A phenylalanine on one strand of the target, a bacterial UmuDC operon-like protein, stood out at the binding site: much of the starting nanobody's CDR2 loop gathered around its ring. CDR3 lay along neighbouring strands, held by backbone hydrogen bonds. All structures and binding effects here were computed, not measured, and may be mistaken.

Target: MQQCRLYNGDLLVVDSAEKPRHGDIVVASVQGEFTVKRLLLTPRLTLQPMNASWSPIYPDPDELDIFGVVTHIIHRPREMY

Starting nanobody: QVQLVESGGGSVQAGGSLRLSCAASGSISSFKKMAWFRQAPGKGREGVAVIFKRAFYGDAVKGRFTISQDNAKNTLYLQMNSLKPEDTAMYYCAANKEFIVAVGGIDEAGFDYWGQGTQVTVSS

The two are predicted to dock like this:
Amino acid sequence: MQQCRLYNGDLLVVDSAEKPRHGDIVVASVQGEFTVKRLLLTPRLTLQPMNASWSPIYPDPDELDIFGVVTHIIHRPREMY
Amino acid sequence: QVQLVESGGGSVQAGGSLRLSCAASGSISSFKKMAWFRQAPGKGREGVAVIFKRAFYGDAVKGRFTISQDNAKNTLYLQMNSLKPEDTAMYYCAANKEFIVAVGGIDEAGFDYWGQGTQVTVSS
Repeated sequence: MQQCRLYNGDLLVVDSAEKPRHGDIVVASVQGEFTVKRLLLTPRLTLQPMNASWSPIYPDPDELDIFGVVTHIIHRPREMY
Repeated sequence: QVQLVESGGGSVQAGGSLRLSCAASGSISSFKKMAWFRQAPGKGREGVAVIFKRAFYGDAVKGRFTISQDNAKNTLYLQMNSLKPEDTAMYYCAANKEFIVAVGGIDEAGFDYWGQGTQVTVSS
């Protein structure tokens, strides 16, 4: 999977029925906090930031609630001005 | 088609509380997400709260407002506590059948179904 950056104002199309796989971008909650991260299942459960300058999160499986898998990212040029 | 109708707006003193209701003509369980937005005069429409499994809030209202949903009554609610004059706005109920989220906040572009609004006025 290639590196994917997200920008404020991007719209994410989310499939809540799809089973998350290793490398998917997911919409999730960790300890009640909404987050959009890359899911890594091996070698350990990891939420990898979409911006490489931030540290990964290693959640307990019981604390991770995945709402769905991001299938499309829509960049909105108007929001970039 | 599905219609959303807001009620419960009014005038209150700062520090007061209001509960807004949004009645749907169709089943609200058919929506993947529902939200409250607000618009003060001369300003853009601002996301207040969204519910799509769990509740999420804009920073300005976090800890003071609670979004909830009663499927038996087919109604979305917004409990607004500790109201401030800056909460004065027209409040809109919104919904969508697709699960679309925005990076950085609650964005109106993710919602296709809208009510006509209910006015909330908070006096100092």

Numbering runs sequentially along each chain, without an antibody scheme. Every swap was made in the binder, and each mutant was built from and compared with the incumbent, the best design so far.

## Mutant 1: positions 101 and 102

The swaps p.Val101Ile and p.Ala102Ser changed CDR3. Val101 shared a backbone hydrogen bond with target Leu12, and Ala102 grazed target Asp10 and Leu11. Predicted classification: affinity-neutral, so neither was kept.

Ile101 retained the bond and nestled against target Leu12, Val14, Val27 and Phe34, while Ser102 stayed peripheral. Binder Phe99 lost contact with target Phe67, perhaps offsetting the added packing.

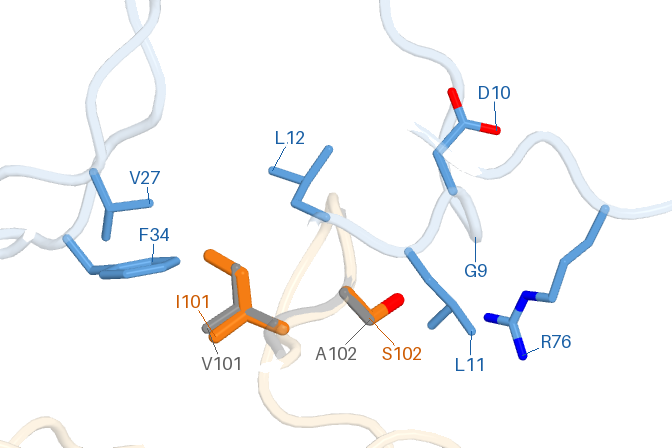
The swaps p.Val101Ile and p.Ala102Ser (old side chains gray, new orange) near target Leu11, Leu12, Val27 and Phe34 (blue). Throughout, dashed lines are the polar contacts of just the one model drawn; some don't hold up in repeat predictions, and the text doesn't count them.

## Mutant 2: position 99

Before p.Phe99Leu, the CDR3 phenylalanine touched target Val14, Ser16 and Phe67 and bonded to Val14 backbone to backbone. The predicted outcome was a gain in binding, and this mutant became the incumbent.

Leu99 kept only the bond and packing with Val14. Fewer contacts do not explain a gain, though a smaller hydrophobic side chain may have fitted more easily.

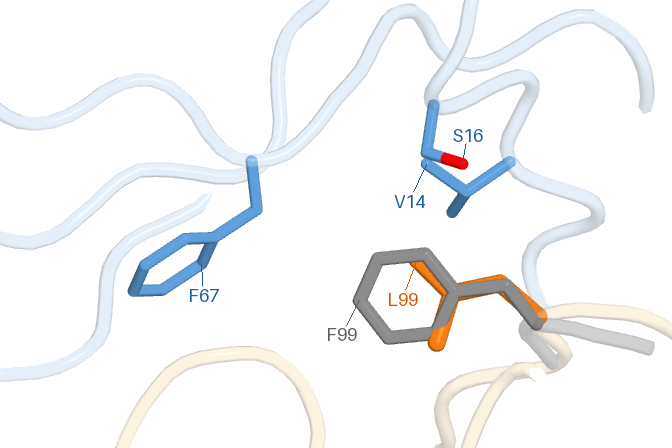
The swap p.Phe99Leu with target Val14, Ser16 and Phe67.

## Mutant 3: positions 52 and 100

Here p.Phe52Leu accompanied p.Ile100Pro. Phe52, in CDR2, rested against target Phe34 and Phe67, and Ile100, in CDR3, against target Leu11. The variant probably bound far worse, according to the model.

No reliable pose emerged. Leucine gives up an aromatic ring and proline restricts the backbone, so either could have been responsible.

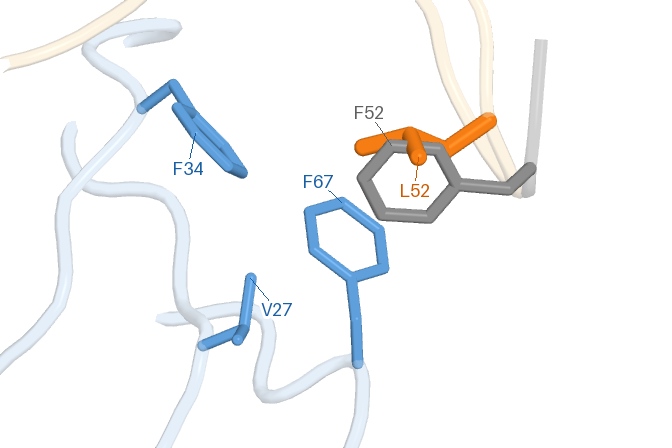
The swap p.Phe52Leu with target Val27, Phe34 and Phe67.

## Mutant 4: positions 54 and 101

This mutant combined p.Arg54Gly and p.Val101Ile. In the incumbent, CDR2's Arg54 hydrogen-bonded to target Ser29 and leaned on Phe67, while Val101 touched target Val14 and Phe34 alongside its backbone bond. The binder was predicted to hold the target about as tightly, and the incumbent stayed.

Gly54 made no lasting contact, whereas Ile101 also reached target Val27. A loss and a gain may have cancelled, or both mattered little.

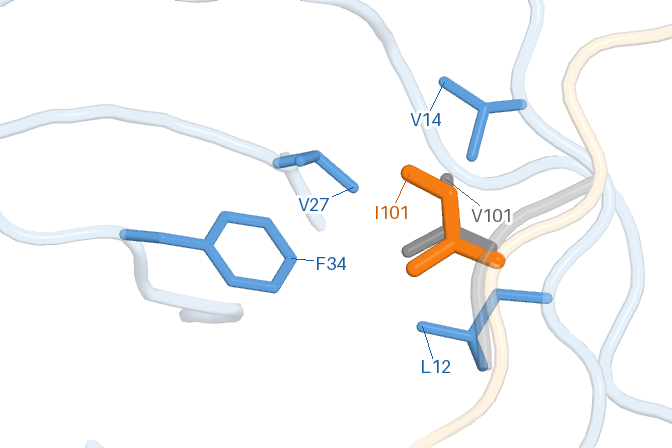
The swap p.Val101Ile with target Leu12, Val14, Val27 and Phe34.

## Mutant 5: position 100

The lone swap p.Ile100Phe replaced the side chain lying against target Leu11. The model said it greatly weakened the interface.

The binder could not be placed with confidence. Both residues are hydrophobic, so shape was the likely problem: a broad ring may not fit where branched isoleucine did.

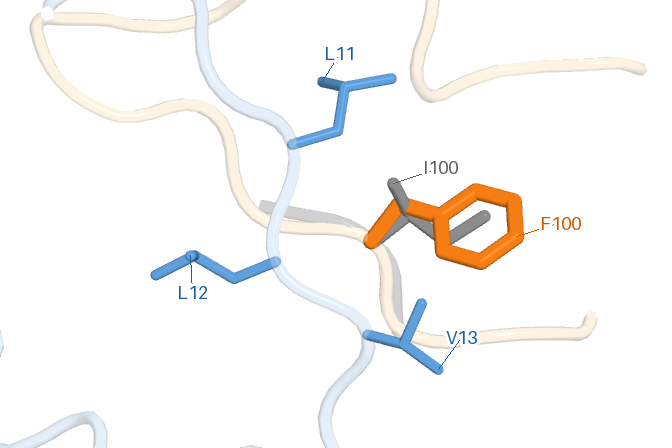
The swap p.Ile100Phe with target Leu11, Leu12 and Val13.

## Mutant 6: positions 52, 99 and 103

The swaps were p.Phe52Ile, p.Leu99Lys and p.Val103Gln. Phe52 met the target's two phenylalanines, and Leu99 its Val14. CDR3's Val103 sat among target Leu6, Tyr7, Asn8, Asp10 and Leu12, with backbone bonds to Gly9 and Asp10. Predicted classification: strongly affinity-reducing.

The pose was unresolved. Removing a ring while putting charged and polar groups at hydrophobic contacts offered several possible causes.

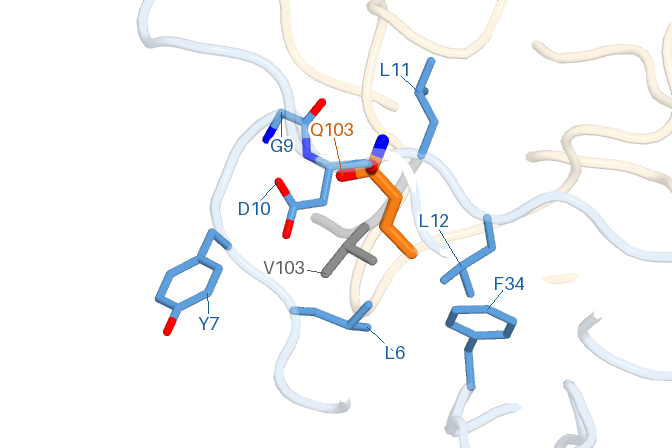
The swap p.Val103Gln with target Leu6, Tyr7, Asp10 and Leu12.

## Mutant 7: positions 32, 99 and 107

Next came p.Lys32Tyr, p.Leu99Trp and p.Asp107Ala. Lys32, in CDR1, brushed target Ser16; Leu99 contacted target Val14; and CDR3's Asp107 formed a salt bridge with target Arg76. The computed outcome was a large loss of binding.

No dependable arrangement was found. Alanine cannot make that bridge, and the new rings may have crowded the interface.

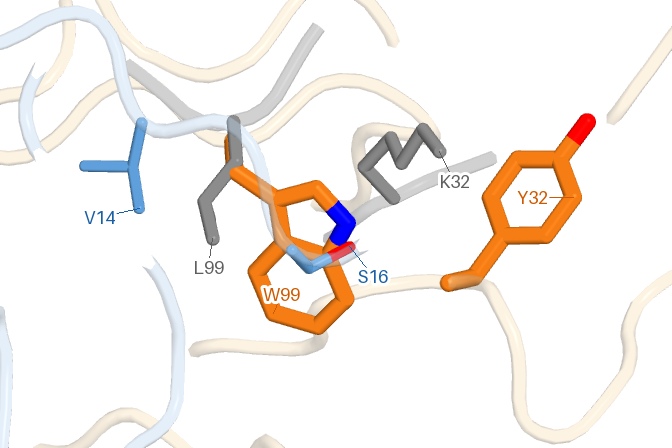
The swaps p.Leu99Trp and p.Lys32Tyr with target Val14 and Ser16.

## Mutant 8: positions 100, 103 and 104

CDR3 received p.Ile100Leu, p.Val103Ser and p.Gly104Phe. Ile100 touched target Leu11, Val103 the stretch around target Tyr7, and Gly104 just skimmed target Asn8. This variant was expected to bind much worse.

Its position on the target was uncertain. Serine offers less hydrophobic surface than valine, and replacing glycine may have strained the loop, but the effects were inseparable.

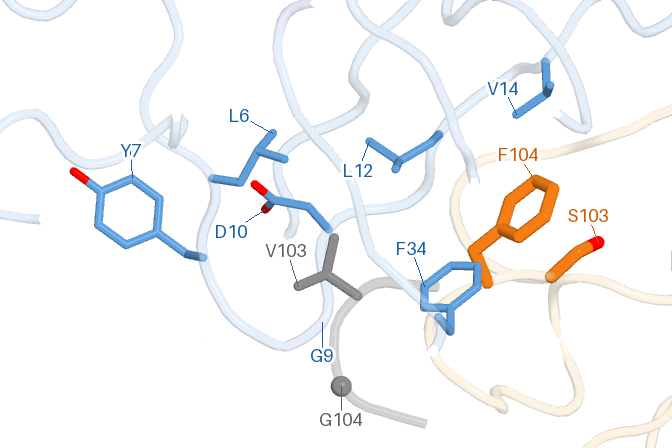
The swaps p.Val103Ser and p.Gly104Phe, laid onto the earlier design's pose, with target Leu6, Tyr7, Asp10 and Leu12.

## Mutant 9: positions 53, 54 and 103

This mutant carried p.Lys53Leu, p.Arg54Asn and p.Val103Gln. Lys53 and Arg54 both lay against target Phe67, Arg54 also bonded to target Ser29, and Val103 sat by target Leu6 and Leu12. In the prediction, the binder appeared to bind far less tightly.

No trustworthy complex formed. Glutamine at 103 was again a suspect, being long and polar, although it was never tested alone.

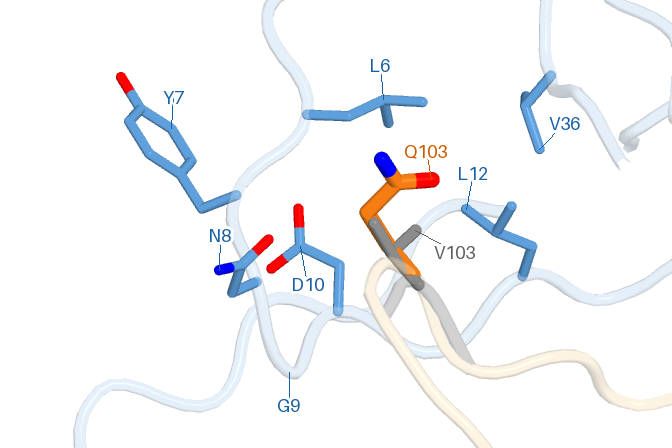
The swap p.Val103Gln with target Leu6, Tyr7, Asn8 and Leu12.

## Mutant 10: positions 99, 104 and 107

The swaps p.Leu99Asp, p.Gly104Ser and p.Asp107Glu altered residues that met target Val14, Asn8 and Arg76, respectively, the glycine only faintly. The model said they severely weakened the interface.

It settled on no convincing pose. A carboxylate beside hydrophobic Val14 was plausibly costly, and the longer glutamate may have misaligned the salt bridge.

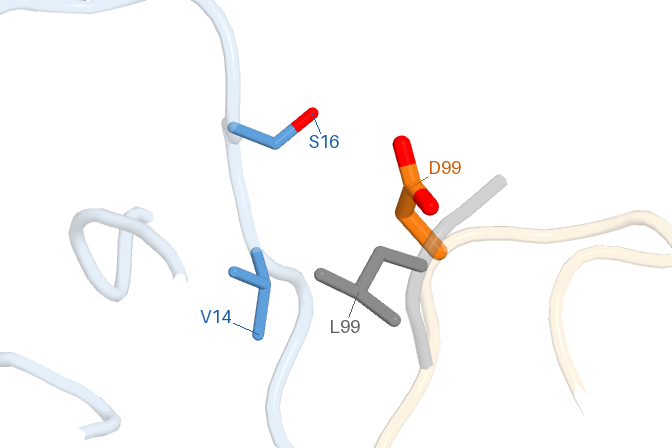
The swap p.Leu99Asp with target Val14 and Ser16.

## Mutant 11: position 52

On its own, p.Phe52Val replaced the ring that touched target Phe34 and Phe67. Predicted classification: affinity-reducing.

Val52 kept no consistent contact with the target. It was presumably too short to reach the two rings, so hydrophobicity alone did not suffice.

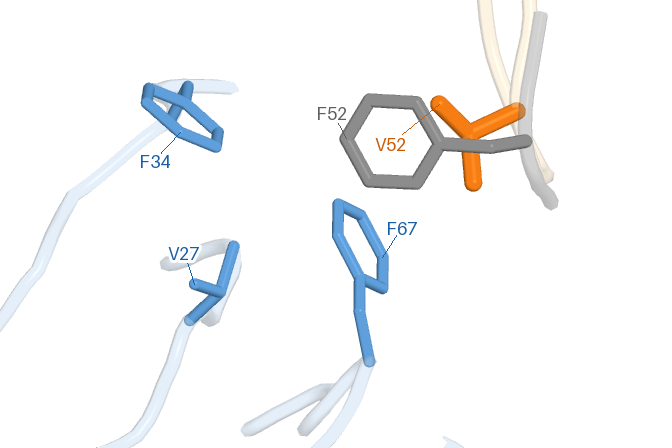
The swap p.Phe52Val with target Val27, Phe34 and Phe67.

## Mutant 12: position 32

The swap p.Lys32Asn changed a residue in only glancing contact with target Ser16. The modelled outcome was a loss of binding.

Asn32 touched Ser16 just as lightly, so the contacts did not explain the result. Lysine's charge or its influence on loop shape might have mattered.

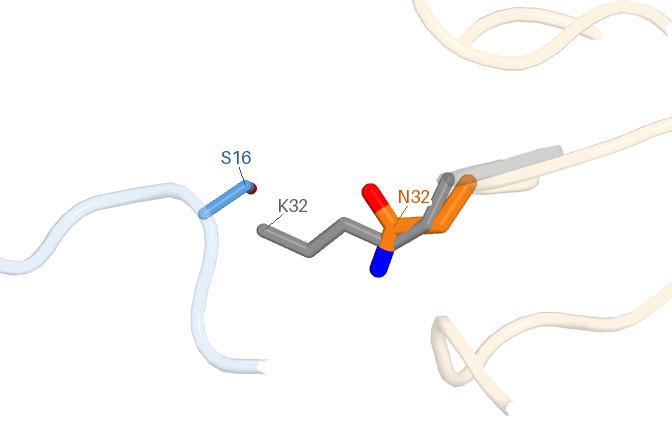
The swap p.Lys32Asn with target Ser16.

## Mutant 13: positions 52, 99 and 102

Here p.Phe52Met joined p.Leu99Ser and p.Ala102Leu. Phe52 contacted target Phe34 and Phe67, Leu99 met target Val14, and Ala102 grazed target Asp10 and Leu11. The variant probably bound much worse, by the model's estimate.

The docking was too uncertain to read. Lost packing at 52 or 99, or extra bulk at 102, could each have contributed.

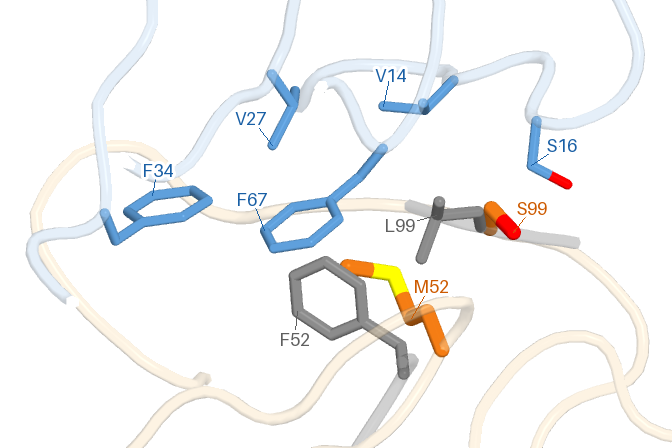
The swaps p.Leu99Ser and p.Phe52Met with target Val14, Ser16, Phe34 and Phe67.

## Mutant 14: position 52

With p.Phe52Lys, a flexible, charged chain replaced the ring beside target Phe34 and Phe67. The binder was predicted to bind far less tightly.

No credible pose remained. Beyond losing aromatic packing, lysine probably brought charge into a hydrophobic patch, which would explain its faring worse than valine.

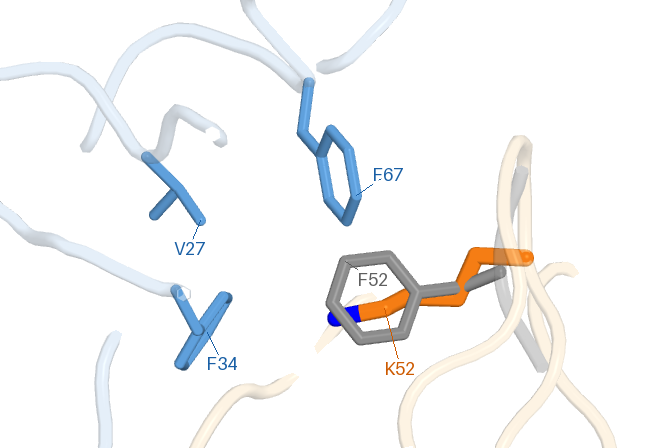
The swap p.Phe52Lys with target Val27, Phe34 and Phe67.

## Mutant 15: positions 54, 105 and 110

The swaps were p.Arg54Ile, p.Gly105Arg and p.Gly110Ala. Arg54 engaged target Ser29 and Phe67, while neither CDR3 glycine made regular contact. The model said the combination strengthened the interface, and all three passed into the new incumbent.

Ile54 lay against Phe67 without the Ser29 bond, and binder Phe56 lost touch with Phe67. Arg105 approached the like-charged target Arg76, and Ala110 remained out of contact. These contacts gave no clear explanation; isoleucine may have suited the aromatic patch, or replacing glycines may have steadied CDR3.

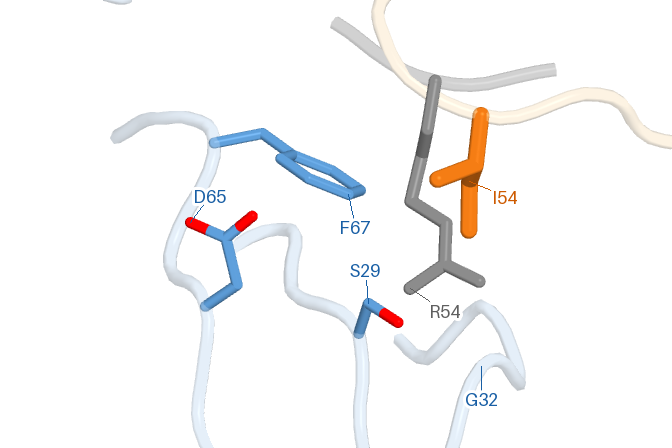
The swap p.Arg54Ile with target Ser29, Asp65 and Phe67.

## Mutant 16: positions 52 and 105

This mutant paired p.Phe52Met with p.Arg105Tyr. Phe52 touched target Phe34 and Phe67, and Arg105 sat near target Arg76. Predicted classification: strongly affinity-reducing.

Yet Met52 kept both contacts, Tyr105 met target Gly9 and hydrogen-bonded to Arg76, and binder Phe56 regained Phe67. The contacts did not account for the loss. Methionine may have been a poor substitute for a rigid ring, or Arg105 more useful than it looked.

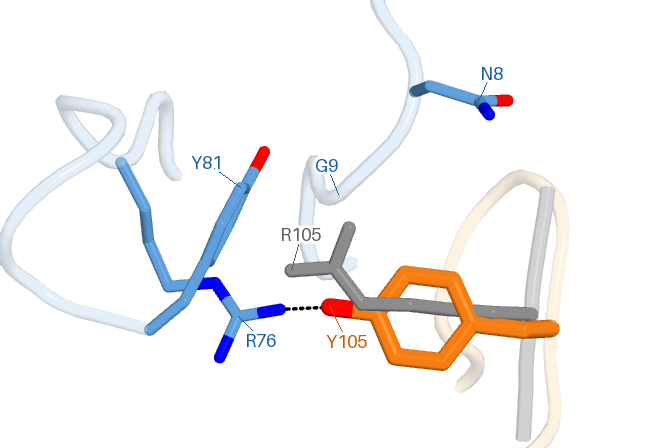
The swap p.Arg105Tyr with target Asn8, Gly9, Arg76 and Tyr81.

## Mutant 17: positions 56 and 101

The swaps p.Phe56Leu and p.Val101Ile changed CDR2 and CDR3 residues that both touched target Phe34; Val101 also bonded to the backbone of target Leu12. The predicted outcome was a gain in binding, and both entered the incumbent.

Leu56 still met Phe34, while Ile101 kept its existing contacts and added target Val14 and Val27. Fuller hydrophobic packing may have helped, but Ile101 had appeared in two neutral mutants, so the gain could have come from Leu56 or the combination.

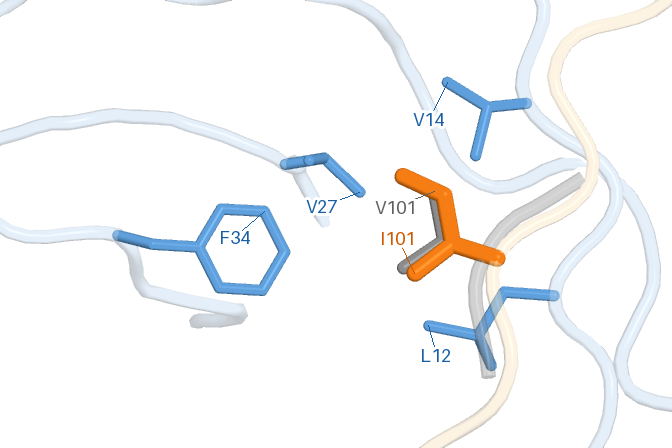
The swap p.Val101Ile with target Leu12, Val14, Val27 and Phe34.

## Mutant 18: position 30

The swap p.Ser30Asp altered a CDR1 residue with no persistent target contact. The variant probably bound about equally in the model, and was not kept.

Asp30 also stayed clear of the target, presumably leaving its charge to the solvent.

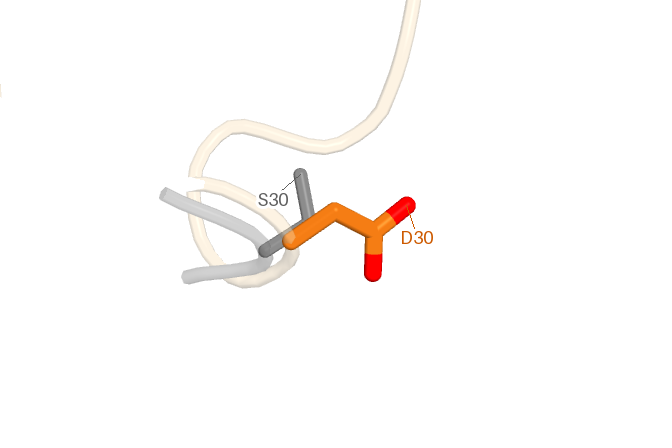
The swap p.Ser30Asp, with no target residue close enough to draw.

## The resulting design

Mutant 17 was the overall best, carrying p.Arg54Ile, p.Phe56Leu, p.Phe99Leu, p.Val101Ile, p.Gly105Arg and p.Gly110Ala. It was predicted to bind far better than the start, with a confidently modelled interface.

Final nanobody: QVQLVESGGGSVQAGGSLRLSCAASGSISSFKKMAWFRQAPGKGREGVAVIFKIALYGDAVKGRFTISQDNAKNTLYLQMNSLKPEDTAMYYCAANKELIIAVGRIDEAAFDYWGQGTQVTVSS

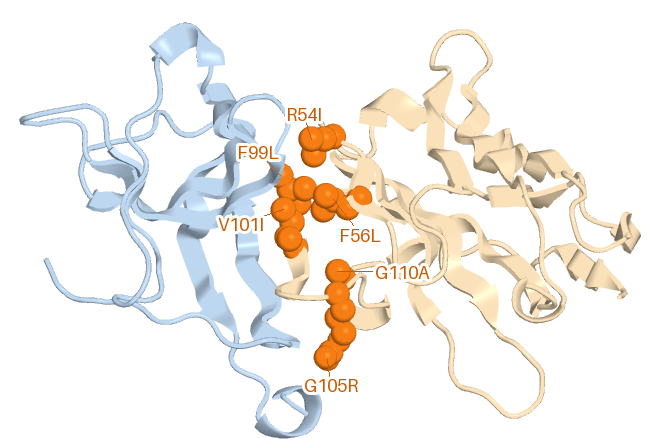
The final complex, with the target pale blue, the binder pale orange and side chains that differ from the start as orange spheres.

The predictions favored covering the target's Phe34 and Phe67 with an aromatic ring at binder position 52, supported by Lys53 and the aliphatic Ile54 and Leu56. In CDR3, they favored medium-sized hydrophobic side chains: Leu99 against target Val14, Ile100 against Leu11, Ile101 among Val14, Val27 and Phe34, and Val103 by Leu6, Tyr7 and Leu12. Binder residues 99, 101 and 103 also supplied the backbone hydrogen bonds.

At the charged edge, the favored design paired binder Asp107 with target Arg76 and binder Arg105 with target Glu79, although each also lay near a like charge and neither was tested alone.

The clearest things to avoid, on these predictions, were a small or charged residue at 52, a phenylalanine ring at 100 and asparagine in place of Lys32. Polar side chains at 99 or 103 also looked unfavorable, though that evidence came only from combined swaps.